# Mutations in a nanobody designed against a YciI family protein

The target is a YciI family protein from unclassified Georgenia, possibly a single domain of it.

Target sequence: MAMRVLLQYLAGEVPEAERADNVAALWAWVDDLAARPEHVLTVAVGEGVRVSADGVGPAAGSVFGVSVVDVADLDAATALVRDWPELAYGGAVDARPELVR

Starting nanobody, numbered sequentially along the chain: QVQLQESGGGLVQPGGSLRLSCAASGSFDKILGMGWYRQTPGNQRELVATIFSGGGTNYADSLKGRFTISRENAENTVYLQMNSLKPEDTAIYYCKYEVYFEDRPPTIYWGQGTQVTVSS

Computed backbone of the complex, before any changes:
Amino acid sequence: MAMRVLLQYLAGEVPEAERADNVAALWAWVDDLAARPEHVLTVAVGEGVRVSADGVGPAAGSVFGVSVVDVADLDAATALVRDWPELAYGGAVDARPELVR
Amino acid sequence: QVQLQESGGGLVQPGGSLRLSCAASGSFDKILGMGWYRQTPGNQRELVATIFSGGGTNYADSLKGRFTISRENAENTVYLQMNSLKPEDTAIYYCKYEVYFEDRPPTIYWGQGTQVTVSS
Repeated sequence: MAMRVLLQYLAGEVPEAERADNVAALWAWVDDLAARPEHVLTVAVGEGVRVSADGVGPAAGSVFGVSVVDVADLDAATALVRDWPELAYGGAVDARPELVR
Repeated sequence: QVQLQESGGGLVQPGGSLRLSCAASGSFDKILGMGWYRQTPGNQRELVATIFSGGGTNYADSLKGRFTISRENAENTVYLQMNSLKPEDTAIYYCKYEVYFEDRPPTIYWGQGTQVTVSS
């Protein structure tokens, strides 16, 4: 019936002068998402580390947040994020369904 | 397409007030945010204030209390009430809309700018 989907928020290129306002817009958007029945959790994240066979180094990539939502299908997941404000700056949201055993 | 029409700028004496407005016209599905930035020669644009679709606001810290952002009930016009104006507020003021369309990603639109001059 429902599927669990991981949303990964990928950073765009936000001009420095617009950064603080964009951060406020992103939090306002997350607050709206969190009020929806589909929402399970959201975590904003900072710079990270990577553990590999070579040891510990900085994490690569542009993920700065994730959400988990319960939706009917991937089309419903994409509908939730089509108005994500950082899309205007070239950001992206990857929506990945949970694999079920 | 979205068109923005700014008005309300001009010359004012220190301590005076002005009310800027910016009306959006055209076809769009949702306004995500409406706001004001300002710019002086040789500097980058700086945030003045934004109001989001849910009603939340964001102000530059130094301007809170003197400037108030609001919107018309029809949601297509944003206002900036500027009180206790100082010569340092002299700038070109730009409205900014972030607009959502069902058939494309959110897009940012800027107004052409309106001059506010506070005489010393």

All structures and outcomes here are computed predictions, and none is a measurement.

Round 1. Phe52Leu with Pro106Trp is strongly disfavored by the calculation, and the starting design remains the parent. In that parent, Phe52 of CDR2 lies across target Ala24, Ala25 and Ala28, while Pro106 of CDR3 rests against target Asp83 and Leu87. The variant has no reliable binding geometry. Leucine may cover the alanines less well, or tryptophan may crowd the space that proline fills.

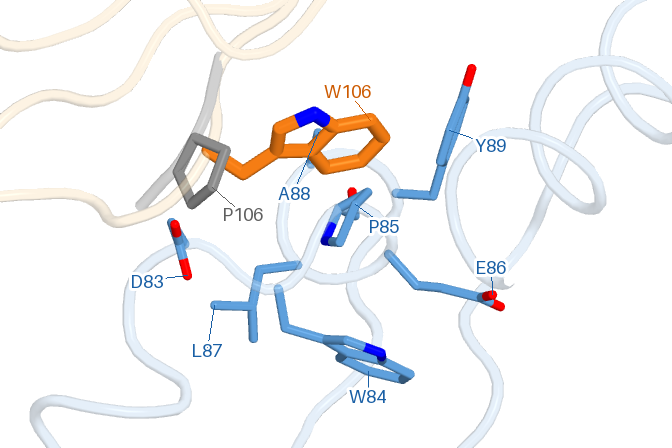
Pro106Trp laid onto the parent's pose near target Asp83, Leu87 and Ala88, with the old side chain gray, the new one orange and target residues blue. These views use one predicted model apiece and draw its polar contacts as dashes; the discussion ignores those that don't recur across predictions.

Round 2. Lys96Tyr with Pro106Val is predicted to bind much more weakly and is dropped. The parent's Lys96, in CDR3, forms a salt bridge with target Glu18 and a hydrogen bond with target Tyr89. Tyrosine cannot supply that positive charge, and valine lacks proline's constraint on the backbone. Either loss could explain why the variant cannot be placed with confidence.

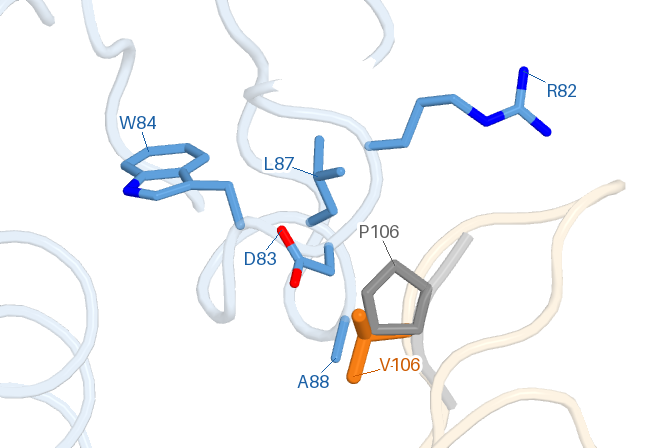
Pro106Val laid onto the parent's pose beside target Asp83, Leu87 and Ala88.

Round 3. The calculation strongly disfavors Asn58Ser with Glu98Ala, leaving the parent unchanged. Asn58 of CDR2 hydrogen-bonds to target Asp21 and touches target Ala24, and Glu98 of CDR3 lies against target Pro85. Both replacements are shorter and may fall short of these partners, although the modelled complex is too uncertain to show it.

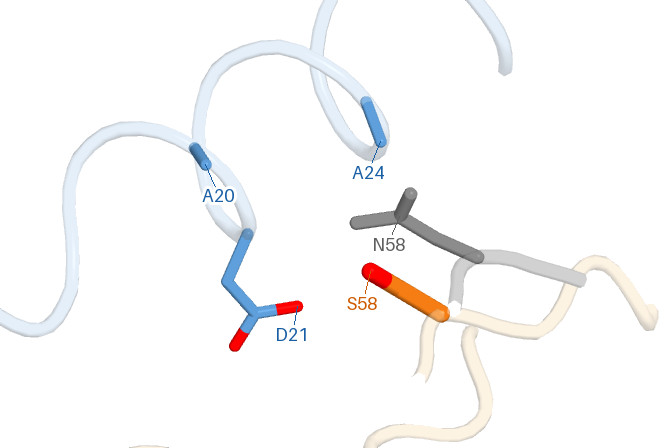
Asn58Ser with target Ala20, Asp21 and Ala24.

Round 4. Glu98Phe with Glu102Gln is expected to reduce affinity sharply and is not kept. No dependable pose emerges. The parent's Glu102, in CDR3, reaches target Arg82 through a backbone hydrogen bond, which glutamine could in principle preserve. Suspicion therefore leans toward the bulk of phenylalanine beside target Pro85, but the lost charge at 102 could also matter.

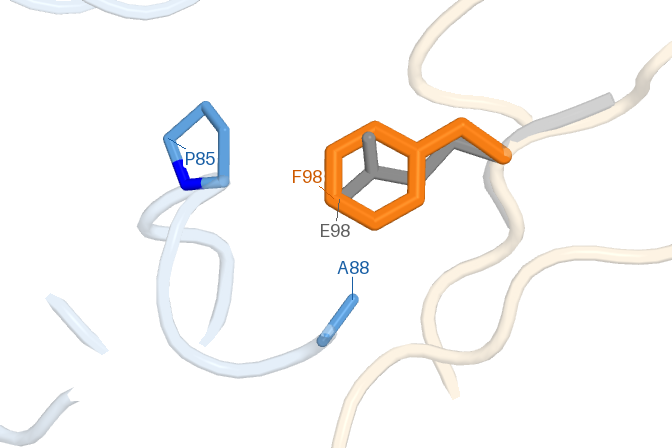
Glu98Phe beside target Pro85 and Ala88.

Round 5. Leu32Phe with Phe52His is predicted to bind more weakly, so the parent stays. Leu32 of CDR1 sits against target Asp83, where a rigid ring may fit less well. Histidine puts a smaller, more polar ring where the binder's Phe52 meets the target's nonpolar alanines. The variant's position on the target is uncertain, and the two effects cannot be separated.

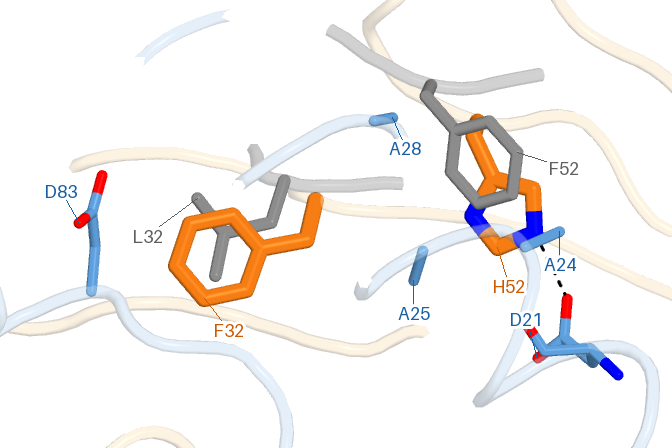
Phe52His and Leu32Phe with target Ala24, Ala25, Ala28 and Asp83.

Round 6. Leu32Arg, alone, is disfavored by the calculation and is discarded. Arginine might seem a natural partner for target Asp83, but leucine's contact gives way to a complex with no trustworthy pose. The binder's Lys30 already pairs with that aspartate, so the site may gain more from leucine's shape than from another positive charge.

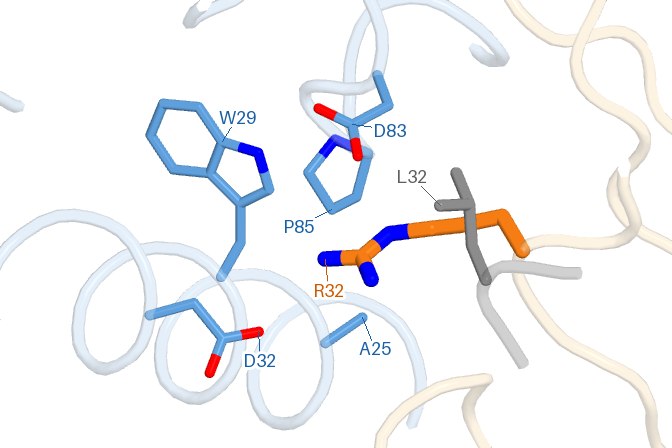
Leu32Arg near target Asp32, Asp83 and Pro85.

Round 7. Glu98Leu is expected to enhance affinity, and the variant becomes the parent. The binder's residue 98 contacts target Pro85 both before and after, so the difference probably lies in the chemistry of that contact. Leucine offers the proline ring a hydrocarbon surface of similar reach, and avoids holding a carboxylate against a nonpolar patch of an acidic target.

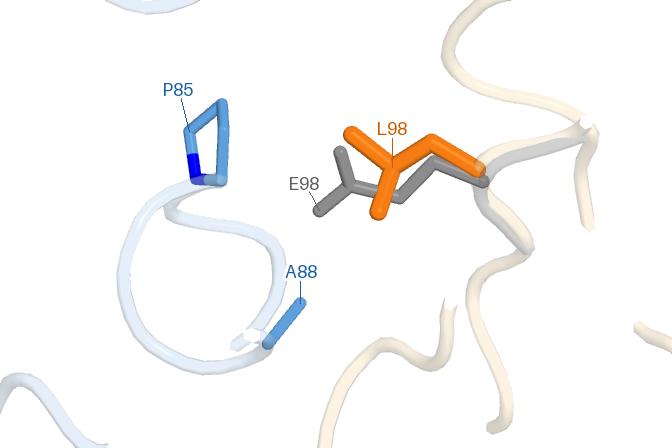
Glu98Leu beside target Pro85 and Ala88.

Round 8. Leu32Ile with Pro106Ala is predicted to bind more weakly than the Leu98 parent, which is retained. Ile32 keeps the contact with target Asp83. Ala106, however, touches target Ala88 in place of Asp83 and Leu87, and the binder's framework Trp110 loses contact with target Glu18. This suggests that CDR3 shifts without its proline, though isoleucine may contribute.

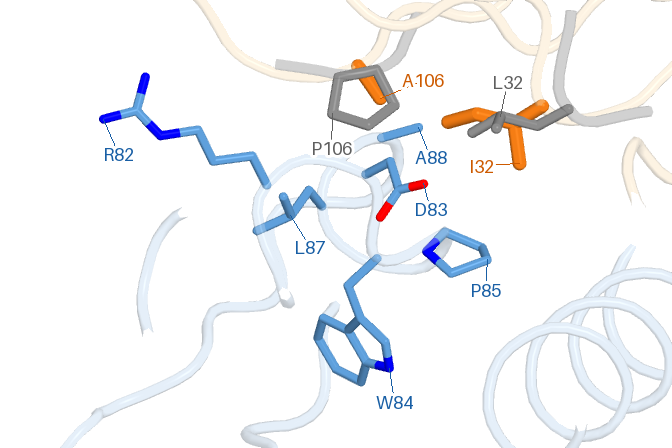
Pro106Ala and Leu32Ile with target Asp83, Leu87 and Ala88.

Round 9. Thr50Tyr with Thr107Trp is heavily disfavored by the calculation and goes no further. Thr50 of CDR2 fits against target Asp21 and hydrogen-bonds to it, whereas Thr107 of CDR3 only grazes target Ala88. With both enlarged, no credible pose is found. Crowding around target Asp21 is plausible, since threonine is already in close contact there.

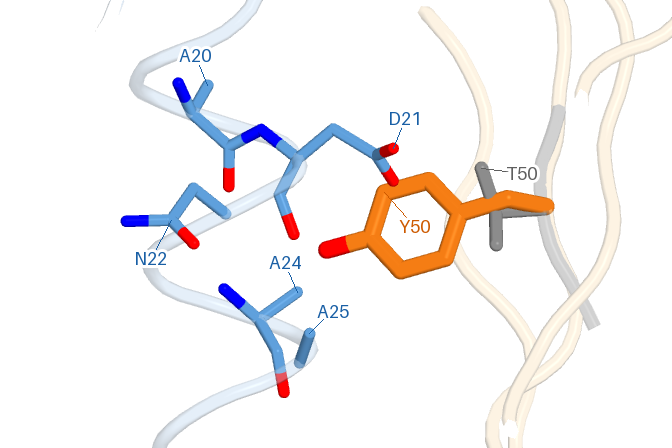
Thr50Tyr laid onto the parent's pose near target Asp21, Ala24 and Ala25.

Round 10. A large loss of affinity is expected for Leu98Ile with Pro106Thr, and the parent stands. Its contacts from Leu98 to target Pro85 and from Pro106 to target Asp83 and Leu87 have no reliable counterparts in the variant. Both new side chains branch next to the backbone, which may alter how CDR3 presents itself to this surface.

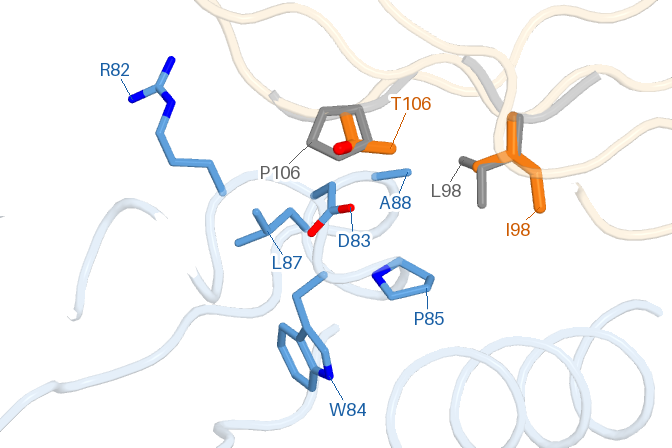
Pro106Thr and Leu98Ile with target Asp83, Pro85 and Leu87.

Round 11. Lys96Thr with Ile108Gly is predicted to bind far more weakly and is set aside. In this parent, Lys96 forms salt bridges with target Glu18 and Asp21 and a hydrogen bond with target Tyr89. Ile108 of CDR3 covers target Ala88 and Tyr89. The mutations remove both the charge and the neighboring nonpolar surface, which probably explains the lack of a well-defined complex.

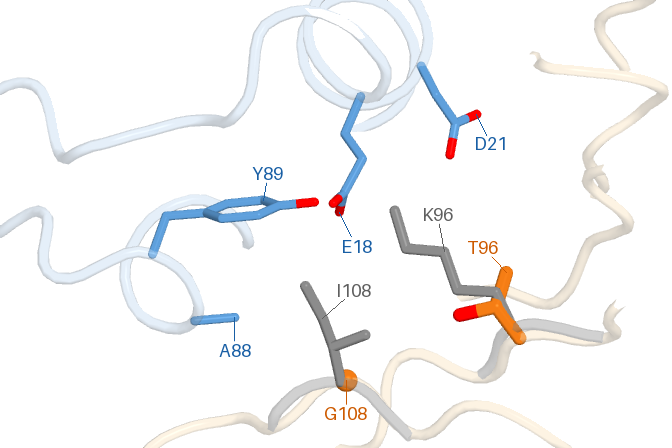
Lys96Thr and Ile108Gly laid onto the parent's pose with target Glu18, Asp21, Ala88 and Tyr89.

Round 12. Asn58Asp with Tyr100Lys is strongly disfavored by the calculation, so neither mutation is kept. The parent's Asn58 now contacts only target Ala24, and Tyr100 of CDR3 lies against target Arg82 and Asp83. The variant's pose is unresolved. Charge repulsion is a possible cause, with aspartate introduced near target Asp21 and lysine near target Arg82.

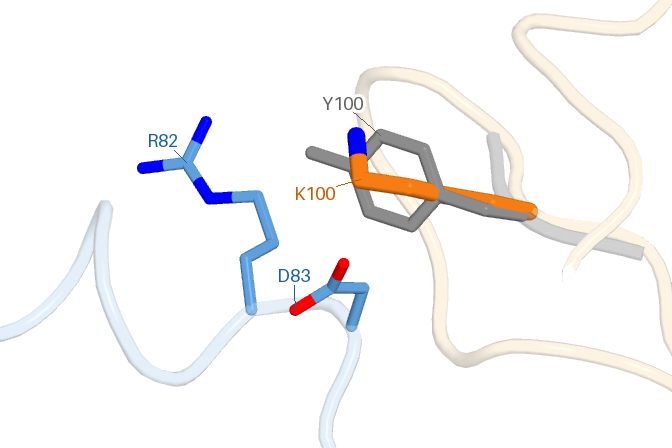
Tyr100Lys beside target Arg82 and Asp83.

Round 13. Tyr100Trp with Ile108Phe is expected to reduce affinity greatly, and the parent is unchanged. The mutations enlarge the binder side chains facing target Arg82 and Asp83 and target Ala88 and Tyr89, respectively. No convincing complex results, suggesting that at least one of these sites lacks room for the larger side chain.

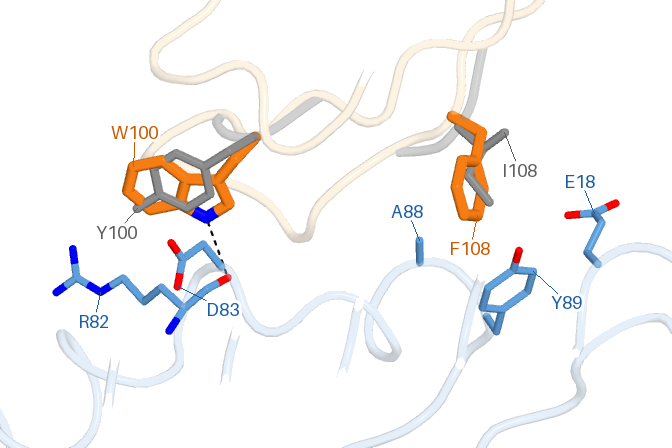
Tyr100Trp and Ile108Phe with target Arg82, Asp83, Ala88 and Tyr89.

Round 14. Gly56Ser with Ile108Val is predicted to bind more tightly, and both mutations pass into the new parent. Ser56 of CDR2 brushes target Ala28, where glycine made no steady contact. Val108 keeps target Tyr89 but gives up target Ala88, and the binder's Asn58 regains its hydrogen bond to target Asp21. The smaller valine may let the binder settle more closely, but neither mutation can be credited alone.

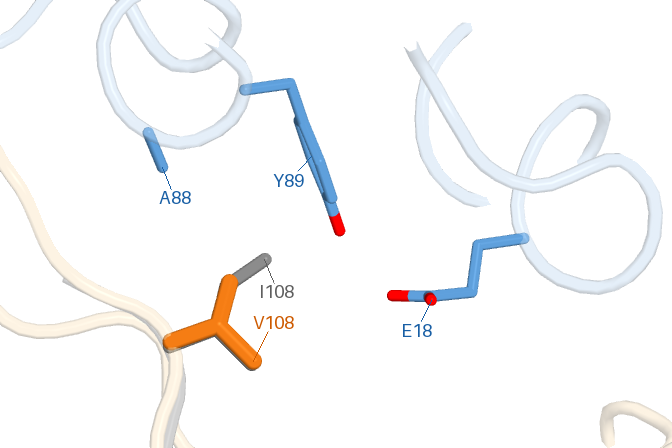
Ile108Val with target Glu18, Ala88 and Tyr89.

Round 15. Arg104Glu with Thr107Lys is favored by the calculation, and this variant takes over as parent. Neither arginine nor glutamate at CDR3 position 104 makes a lasting contact with the target, and Lys107 merely skims target Ala88, as threonine did. The contacts do not explain the gain.

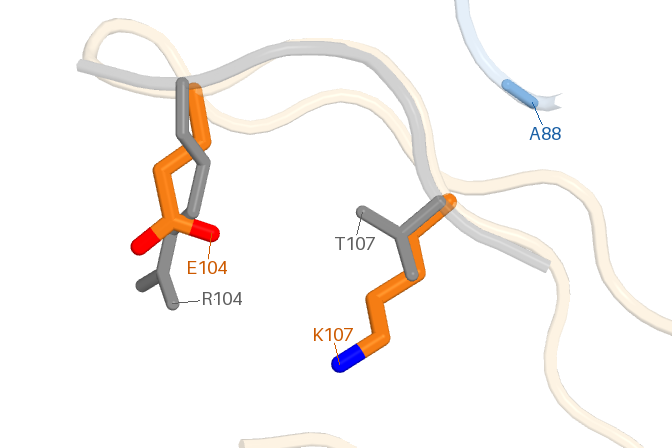
Thr107Lys and Arg104Glu with target Ala88.

Round 16. Thr50Asn, alone, is expected to reduce affinity and is not adopted. Asparagine still hydrogen-bonds to target Asp21 but loses the close packing that threonine makes with it. A hydrogen bond alone therefore seems insufficient, and threonine's compact, branched shape probably matters as well.

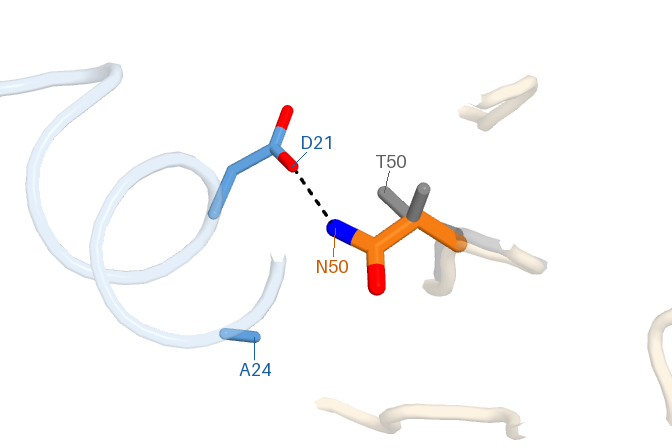
Thr50Asn with target Asp21 and Ala24.

Round 17. Ser56Asp with Tyr100Ser leaves predicted affinity about the same, and the parent is retained. Asp56 loses serine's slight contact with target Ala28. Ser100 makes only glancing contact with target Asp83, where tyrosine lay against both Arg82 and Asp83. Unless the mutations offset each other, these contacts contribute little, and the losses in rounds 12 and 13 more likely reflect what was introduced than the absence of tyrosine.

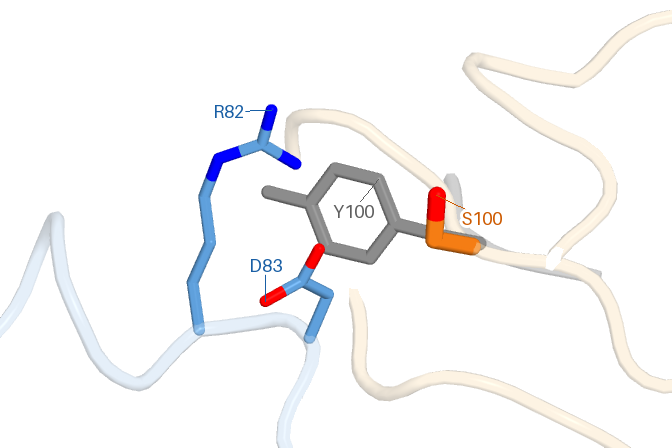
Tyr100Ser beside target Arg82 and Asp83.

Round 18. Thr50Tyr with Ser56Gly is predicted to bind much more weakly, and the parent stays. Tyr50 touches target Asp21 without hydrogen-bonding to it, and Gly56 loses the light contact with target Ala28. The binder's framework Leu47 also leaves target Asp21, and its Asn58 leaves target Ala24. Since earlier parents carried Gly56, tyrosine is the likelier cause, perhaps by wedging this face away from the target helix.

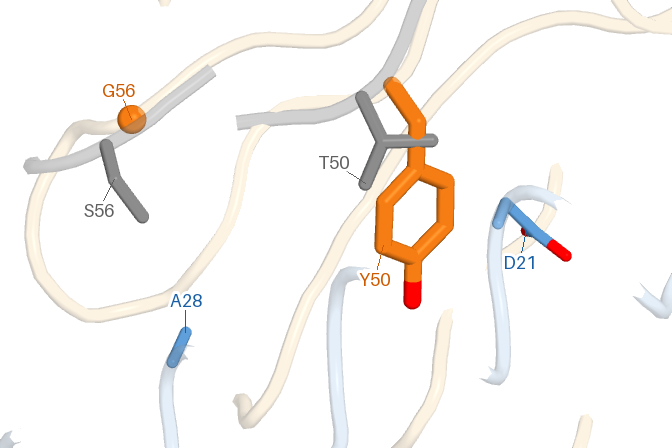
Thr50Tyr and Ser56Gly with target Asp21 and Ala28.

The best design is the parent established in round 15, carrying Gly56Ser, Glu98Leu, Arg104Glu, Thr107Lys and Ile108Val. It has a confidently modelled interface and is predicted to bind far more tightly than the starting nanobody.

Final sequence: QVQLQESGGGLVQPGGSLRLSCAASGSFDKILGMGWYRQTPGNQRELVATIFSGGSTNYADSLKGRFTISRENAENTVYLQMNSLKPEDTAIYYCKYLVYFEDEPPKVYWGQGTQVTVSS

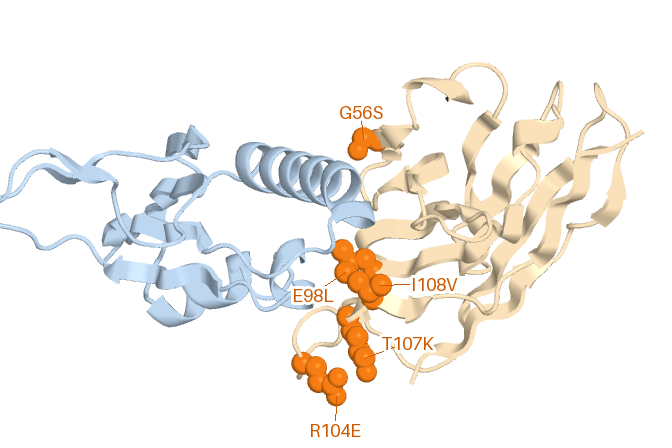
The whole final complex, with the target pale blue, the binder pale orange and the side chains that differ from the start as orange spheres.

The predictions favor a binder that meets the target's acidic helix residues with positive and polar groups. Binder Lys96 pairs with target Glu18 and Asp21 and hydrogen-bonds to target Tyr89. Binder Thr50 and Tyr37 hydrogen-bond to Asp21, while the binder's Leu47 and Trp110 lie against Asp21 and Glu18, respectively. Position 50 appears to need a small side chain that both packs and donates a hydrogen bond. On the target's loop, Asp83 pairs with binder Lys30.

Around these charges, the predictions favor closely fitted, mostly nonpolar contacts. The binder places Phe52 over the target's helical alanines, Asn58 by Ala24, Leu32 against Asp83, Leu98 on Pro85, Pro106 by Asp83 and Leu87, and Val108 on Tyr89. Leucine at 98 is the only gain traced to a single mutation. Binder positions 56 and 100 appear more forgiving, and the benefit of Glu104 with Lys107 remains unexplained.

The calculations argue against arginine at binder position 32 and asparagine or tyrosine at 50. They also discourage aromatic rings at 98 or 108 and replacement of Phe52, Asn58, Lys96 or Pro106, though that evidence comes only from paired mutations.